User: The target is a bacterial DUF2958 domain-containing protein.

Target sequence: MELITKELERKFSNYPIYSQKSMMLDAKVIVKYFNPMGAGTWLVTEAEQLLDGDWKFFGYMHIFEWEWGYVLLSELQEVKLPFGLGIERDLHLADDVTVRNCILK

Starting minibinder: DEEFEEILEESLKSERIRELLESDPEAMREMEEMREAQKRMYEEWKRSGGGSRSLAEAYREYYRNYR

Structure prediction before any mutation:
Amino acid sequence: MELITKELERKFSNYPIYSQKSMMLDAKVIVKYFNPMGAGTWLVTEAEQLLDGDWKFFGYMHIFEWEWGYVLLSELQEVKLPFGLGIERDLHLADDVTVRNCILK
Amino acid sequence: DEEFEEILEESLKSERIRELLESDPEAMREMEEMREAQKRMYEEWKRSGGGSRSLAEAYREYYRNYR
Repeated sequence: MELITKELERKFSNYPIYSQKSMMLDAKVIVKYFNPMGAGTWLVTEAEQLLDGDWKFFGYMHIFEWEWGYVLLSELQEVKLPFGLGIERDLHLADDVTVRNCILK
Repeated sequence: DEEFEEILEESLKSERIRELLESDPEAMREMEEMREAQKRMYEEWKRSGGGSRSLAEAYREYYRNYR
């Protein structure tokens, strides 16, 4: 599954790193990645492509506890799960959803 | 389980997981075992005082026995 698409690249051109810093939990979630077999959720609010072509994502993330932080596209792509699975992109994310809306359920 | 049911609800958003659960009768048990292993890792991380690790390092150590 593709974790970054041309559509997401266009969206992130409007949401570079630091662009939603003042919004906190009201930041818009541009893409959600998740571990289909357990713990691991990445609510990405901002991103920039690096000079080597990798992507730096900023968002609100949960592996052990919720925390603001960074993750690289390559780091997500390196995750190997049983049954040949990996980190997935949520294909049903609602438009204009906020971090707050994502964590309240 | 309430926590497992919430994780399962998120997992069911994956078409691959839905297909796996329909085709492999032991897939549900494997997911439960993975949930329990993740819970143990979390409790150990808390006991050590917490702290950040790289995403790849955390998952590599947890899942290396699968690949």

Expert: All structures and effects described here are computed predictions, not measurements.

User: What does Y62F do in the binder, where Tyr62 has no steady contact with the target?

Expert: Predicted affinity rises, and this variant becomes the reference. Phe62 has no steady partner either, and salt bridges from binder Lys13 and Arg60 to target Asp90 and Glu78 disappear, so the contacts do not explain the gain.

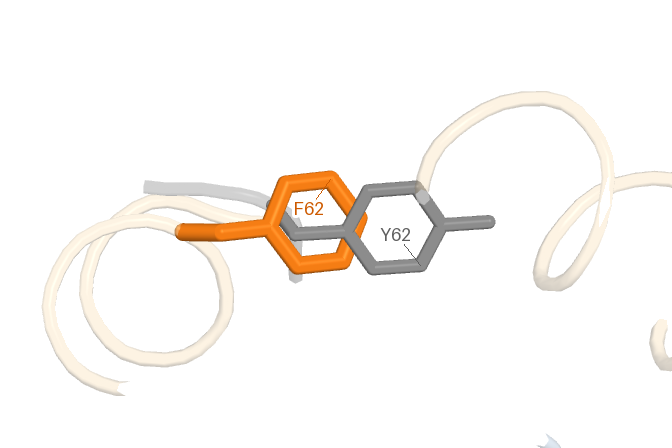
Y62F, with the old side chain gray and the new one orange; target residues, otherwise blue, are too distant to be drawn. Throughout, dashed lines are the polar contacts of just the one model drawn; some don't hold up in repeat predictions, and the text doesn't count them.

User: What about A56F? Binder Ala56, in helix 4, only grazes target Ile63.

Expert: The model makes binding more likely, and the change is kept. Phe56 reaches target Trp42, Val71 and Glu75, while binder Arg60 regains its salt bridge. The ring probably fills a largely hydrophobic space that a methyl group leaves open.

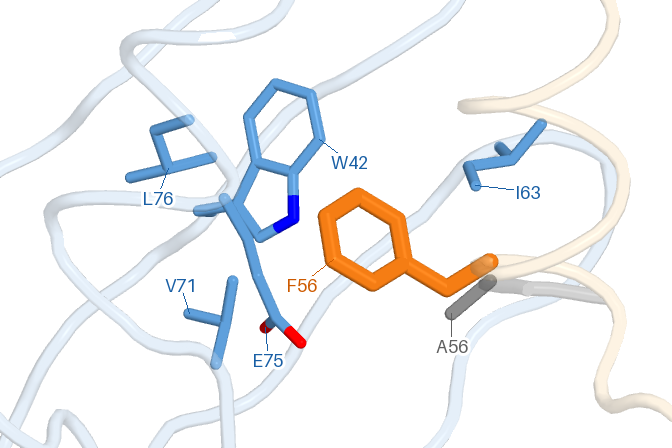
A56F beside target Trp42, Ile63, Val71 and Glu75.

User: Binder Ile17 rests against target Pro36 and Leu85. How does I17Y fare?

Expert: Predicted affinity falls, so isoleucine stays. Tyr17 trades both partners for target Met37, suggesting that the ring is too large to sit where isoleucine does.

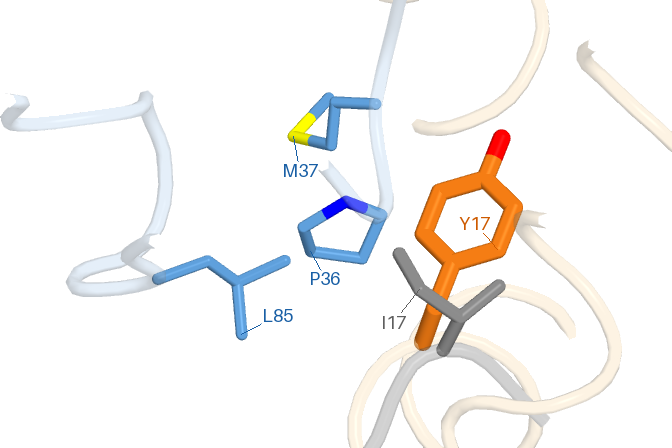
I17Y with target Pro36, Met37 and Leu85.

User: And K13Y? Binder Lys13 lies near another positive charge, target Lys32.

Expert: By the model, this variant is far less likely to bind. Tyr13 finds no steady partner, and binder Ile7, Glu10 and Ser14 lose contacts with target Gly38, Lys32 and Phe34, respectively. Disturbing the helix 1 region may cost more than relieving the repulsion saves.

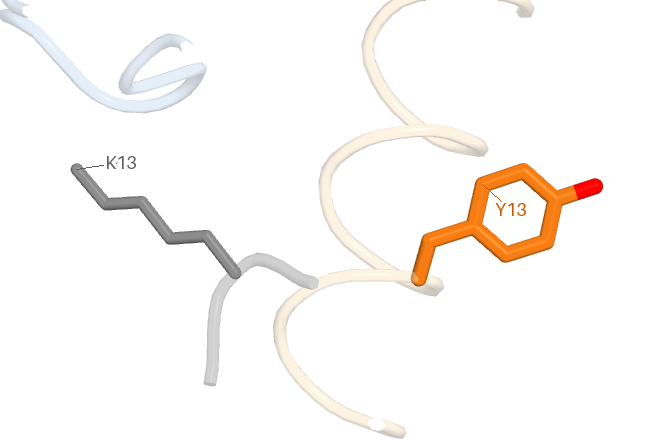
K13Y, with the old binder laid onto the new pose and no target residue near enough to draw.

User: What happens with S23T/M31L? Binder Ser23 has no steady partner, while Met31 touches target Met37.

Expert: Predicted affinity is essentially unchanged, and neither change is kept. Thr23 remains unengaged and Leu31 still meets target Met37, plausibly because both replacements preserve the original chemistry.

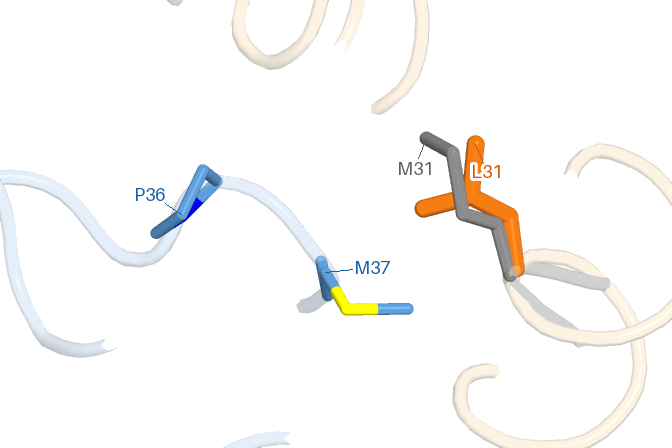
M31L near target Pro36 and Met37.

User: Binder Tyr59 hydrogen-bonds to target Asn35 and the Ala39 backbone, and nestles against Ala39, Trp42 and Ile63. What does Y59W do?

Expert: It lowers predicted affinity. Trp59 keeps the backbone bond and adds contacts with target Val79 and Ile87, but loses the bond to Asn35. Extra hydrophobic surface apparently cannot replace tyrosine's fit and well-placed hydroxyl.

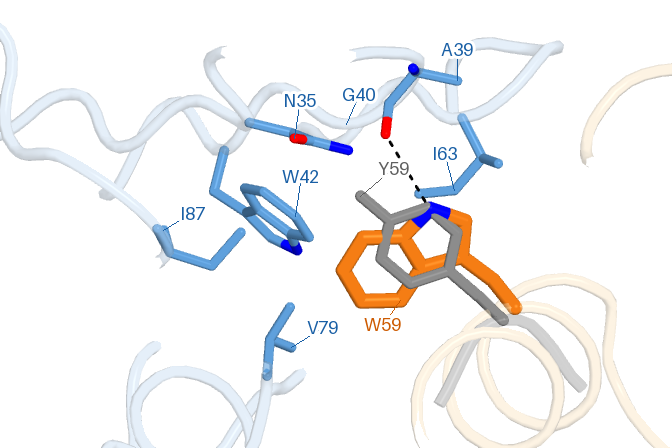
Y59W among target Asn35, Ala39, Trp42, Ile63, Val79 and Ile87.

User: How about M34N? Binder Met34, in helix 3, touches target Met37 and Pro82.

Expert: Modelled affinity rises, so Asn34 joins Phe56 and Phe62 in the reference. It keeps only the contact with target Met37. A shorter polar side chain may suit this spot beside a target loop, though the contacts give no clear reason.

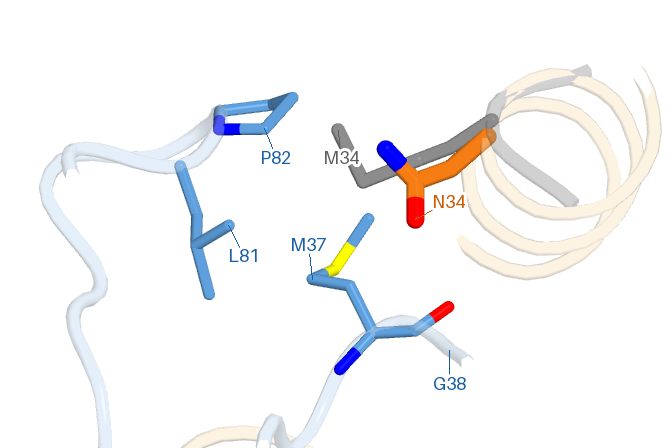
M34N with target Met37, Gly38, Leu81 and Pro82.

User: What of Y59E/R60Q? Binder Tyr59 sits among target Asn35, Ala39, Trp42 and Ile63, and binder Arg60 forms salt bridges with target Glu75 and Glu78.

Expert: Binding becomes far less likely by the model, which cannot place this binder with confidence. Removing a ring and a positive charge while adding an acid near acidic target residues could all hurt, but this variant cannot separate the effects.

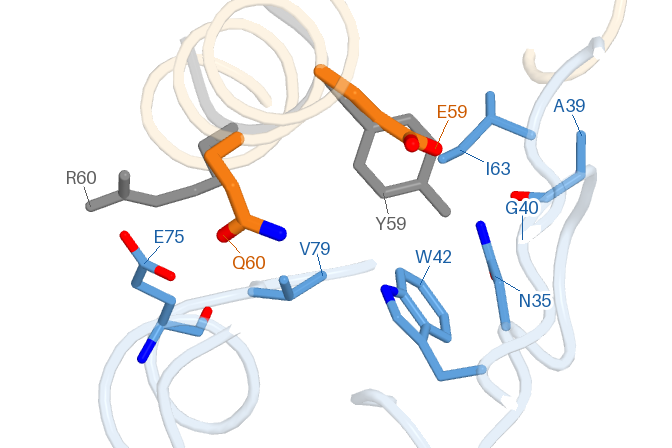
Y59E/R60Q with target Asn35, Trp42, Ile63 and Glu75.

User: What does I17L do, given binder Ile17's contacts with target Pro36 and Leu85?

Expert: Computed affinity falls. Leu17 holds on to Pro36 but loses Leu85. As tyrosine also loses that contact, isoleucine's particular shape seems to matter beyond its hydrophobicity.

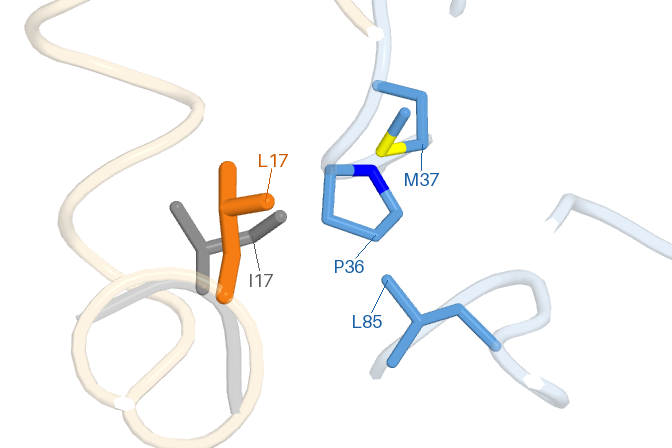
I17L beside target Pro36, Met37 and Leu85.

User: And R16H/F56I? Binder Arg16 touches target Leu85 and hydrogen-bonds to the Phe83 backbone. Binder Phe56 contacts target Trp42, Ile63, Val71, Glu75 and Leu76.

Expert: Predicted affinity falls sharply, and no reliable binding arrangement emerges. Histidine may lack arginine's reach, and isoleucine may underfill the ring's space, but neither change can be blamed alone.

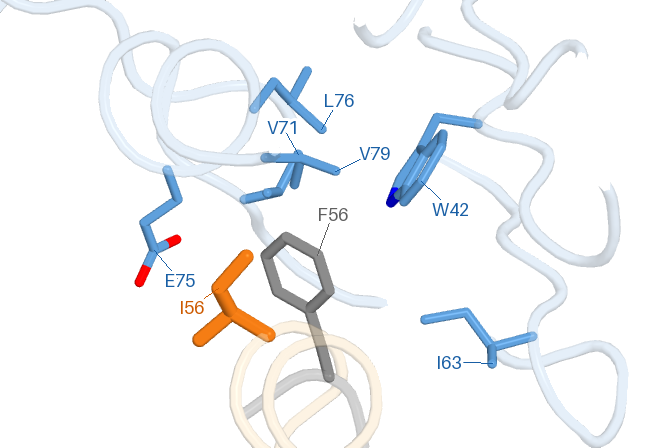
F56I among target Trp42, Ile63, Val71, Glu75 and Leu76.

User: Binder Leu55 leans on target Ile63. What follows from L55Y?

Expert: The variant is much less likely to bind, according to the model. Tyr55 touches target Ile63 and Phe64, but binder Lys39, Phe56 and Tyr59 lose packing against target Phe64, Ile63 and Ala39, respectively. The larger ring seems to gain its contact at its neighbors' expense.

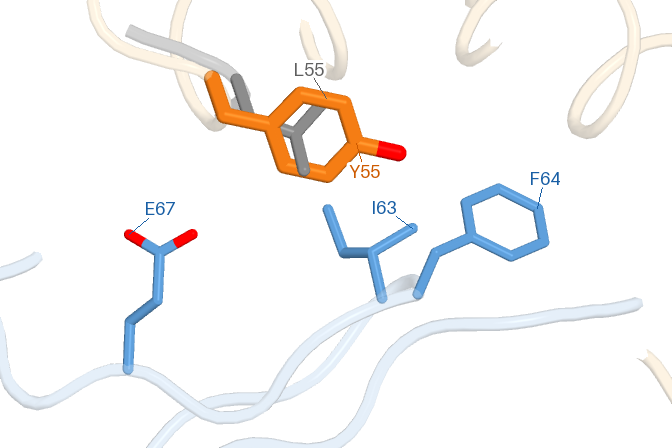
L55Y with target Ile63, Phe64 and Glu67.

User: What about S14I? Binder Ser14, in a loop, touches target Phe34 and hydrogen-bonds to Glu88.

Expert: Expected affinity falls. Ile14 touches both residues but has no hydroxyl to offer, probably leaving the target's carboxylate with a less suitable, nonpolar neighbor.

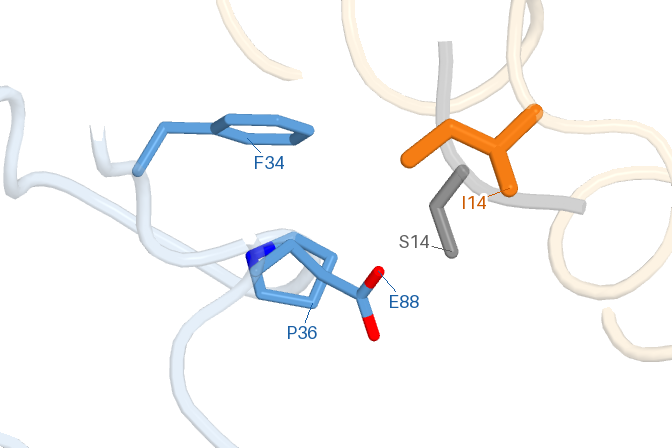
S14I near target Phe34, Pro36 and Glu88.

User: How does L20M/Y59W fare? Binder Leu20 meets target Phe83, and binder Tyr59 has its hydrogen bonds to target Asn35 and Ala39.

Expert: There is a large fall in predicted affinity. Met20 still meets Phe83, while Trp59 again loses the Asn35 bond. Tryptophan probably contributes, since it is unfavorable alone in an earlier reference, but methionine's share is unknown.

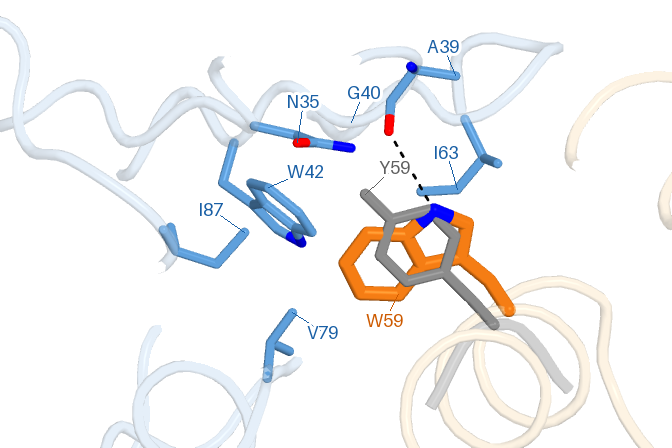
Y59W with target Asn35, Ala39, Trp42 and Ile63.

User: Binder Tyr66 lies against target Pro82. What does Y66W do?

Expert: The model finds binding less likely. Trp66 keeps the proline contact, while binder Phe56 loses target Ile63. The bulkier ring might shift helix 4, although the local contacts reveal little.

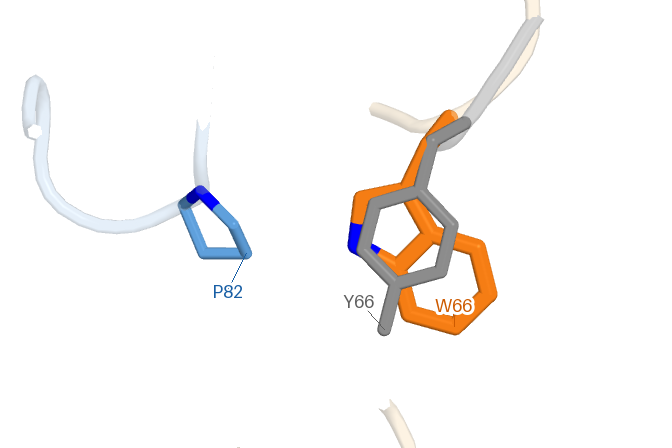
Y66W beside target Pro82.

User: And L20F, where binder Leu20 touches target Phe83?

Expert: Predicted affinity drops steeply. Phe20 retains that contact, but binder Ser14 loses target Phe34 and Glu88, and binder Arg16 loses target Leu85. Added bulk may pry the start of helix 2 and the preceding loop away.

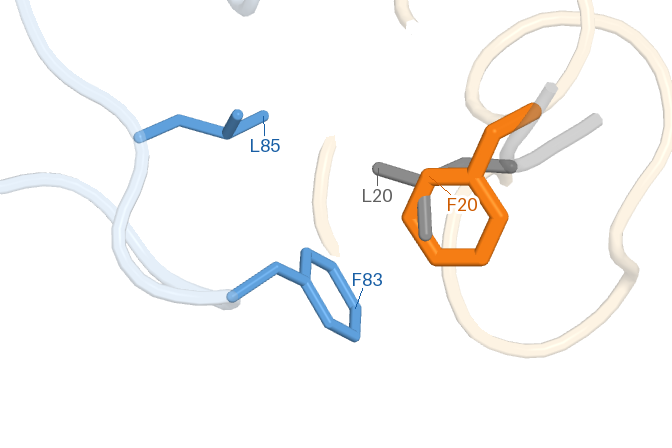
L20F with target Phe83 and Leu85.

User: What happens with R35Y/R67Q? Binder Arg35 touches target Phe64, and binder Arg67 has no steady partner.

Expert: Predicted affinity rises, and both changes enter the reference. Tyr35 lies against target Phe64, which binder Glu3 now also reaches, while Gln67 stays unengaged. Contact between aromatic rings is a plausible reason, but neither change is tested alone.

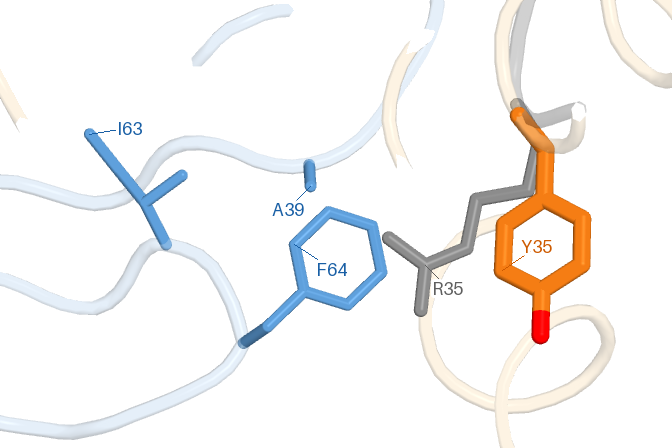
R35Y near target Ala39, Ile63 and Phe64.

User: What about Y59L? Binder Tyr59 still engages target Asn35, Ala39, Trp42 and Ile63.

Expert: Binding is far less likely in the model. Leu59 keeps only Ile63 and forms neither hydrogen bond. Together with the other replacements here, this suggests that the site needs both the ring and the hydroxyl.

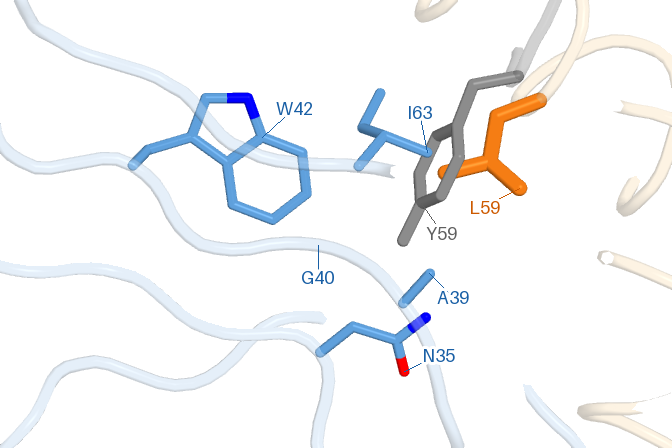
Y59L among target Asn35, Ala39, Trp42 and Ile63.

User: Binder Glu10 forms a salt bridge with target Lys32, touches Phe34 and sits near the similarly charged Asp90. What does E10T do?

Expert: Predicted affinity stays about level, and the reference keeps glutamate. Thr10 retains only the Phe34 contact, so losing an attraction and a repulsion together may roughly cancel out.

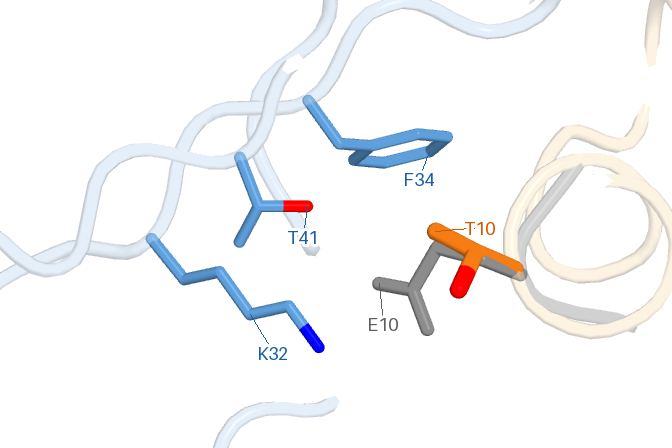
E10T with target Lys32, Phe34 and Thr41.

User: Which variant ranks highest overall, and what does this target want from a binder?

Expert: The best carries M34N/R35Y/A56F/Y62F/R67Q. Its interface is confidently modelled, and its predicted affinity is far above that of the starting design.

Final sequence: DEEFEEILEESLKSERIRELLESDPEAMREMEENYEAQKRMYEEWKRSGGGSRSLFEAYREFYRNYQ

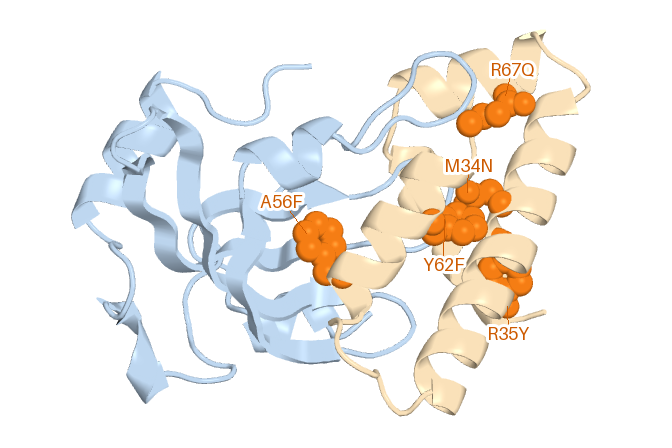
The whole final complex, with the target pale blue, the binder pale orange and side chains that differ from the start as orange spheres.

The predictions favor an aromatic core on binder helix 4. Phe56 covers target Trp42 and Val71, while Tyr59 combines ring packing with hydrogen bonds to target Asn35 and the Ala39 backbone. Beside them, binder Arg60 complements target Glu75 and Glu78, although its contribution is not isolated.

Around this core, they favor aliphatic side chains of the appropriate shape: binder Ile17 at target Pro36, Leu20 at target Phe83 and Leu55 at target Ile63. They also prefer a small hydrogen-bond donor at binder position 14, facing target Glu88, and tyrosine over tryptophan at 66. Binder Asn34, which bonds to the target Met37 backbone in the final model, is favored too, as are Phe62, for unclear reasons, and Tyr35 with Gln67 as a pair.

The predictions argue against replacing binder Tyr59 or placing the tested aromatic rings at positions 13, 17, 20 and 55. Extra bulk appears to help where space is open, as at 56, and to cost neighboring contacts where a side chain already fits.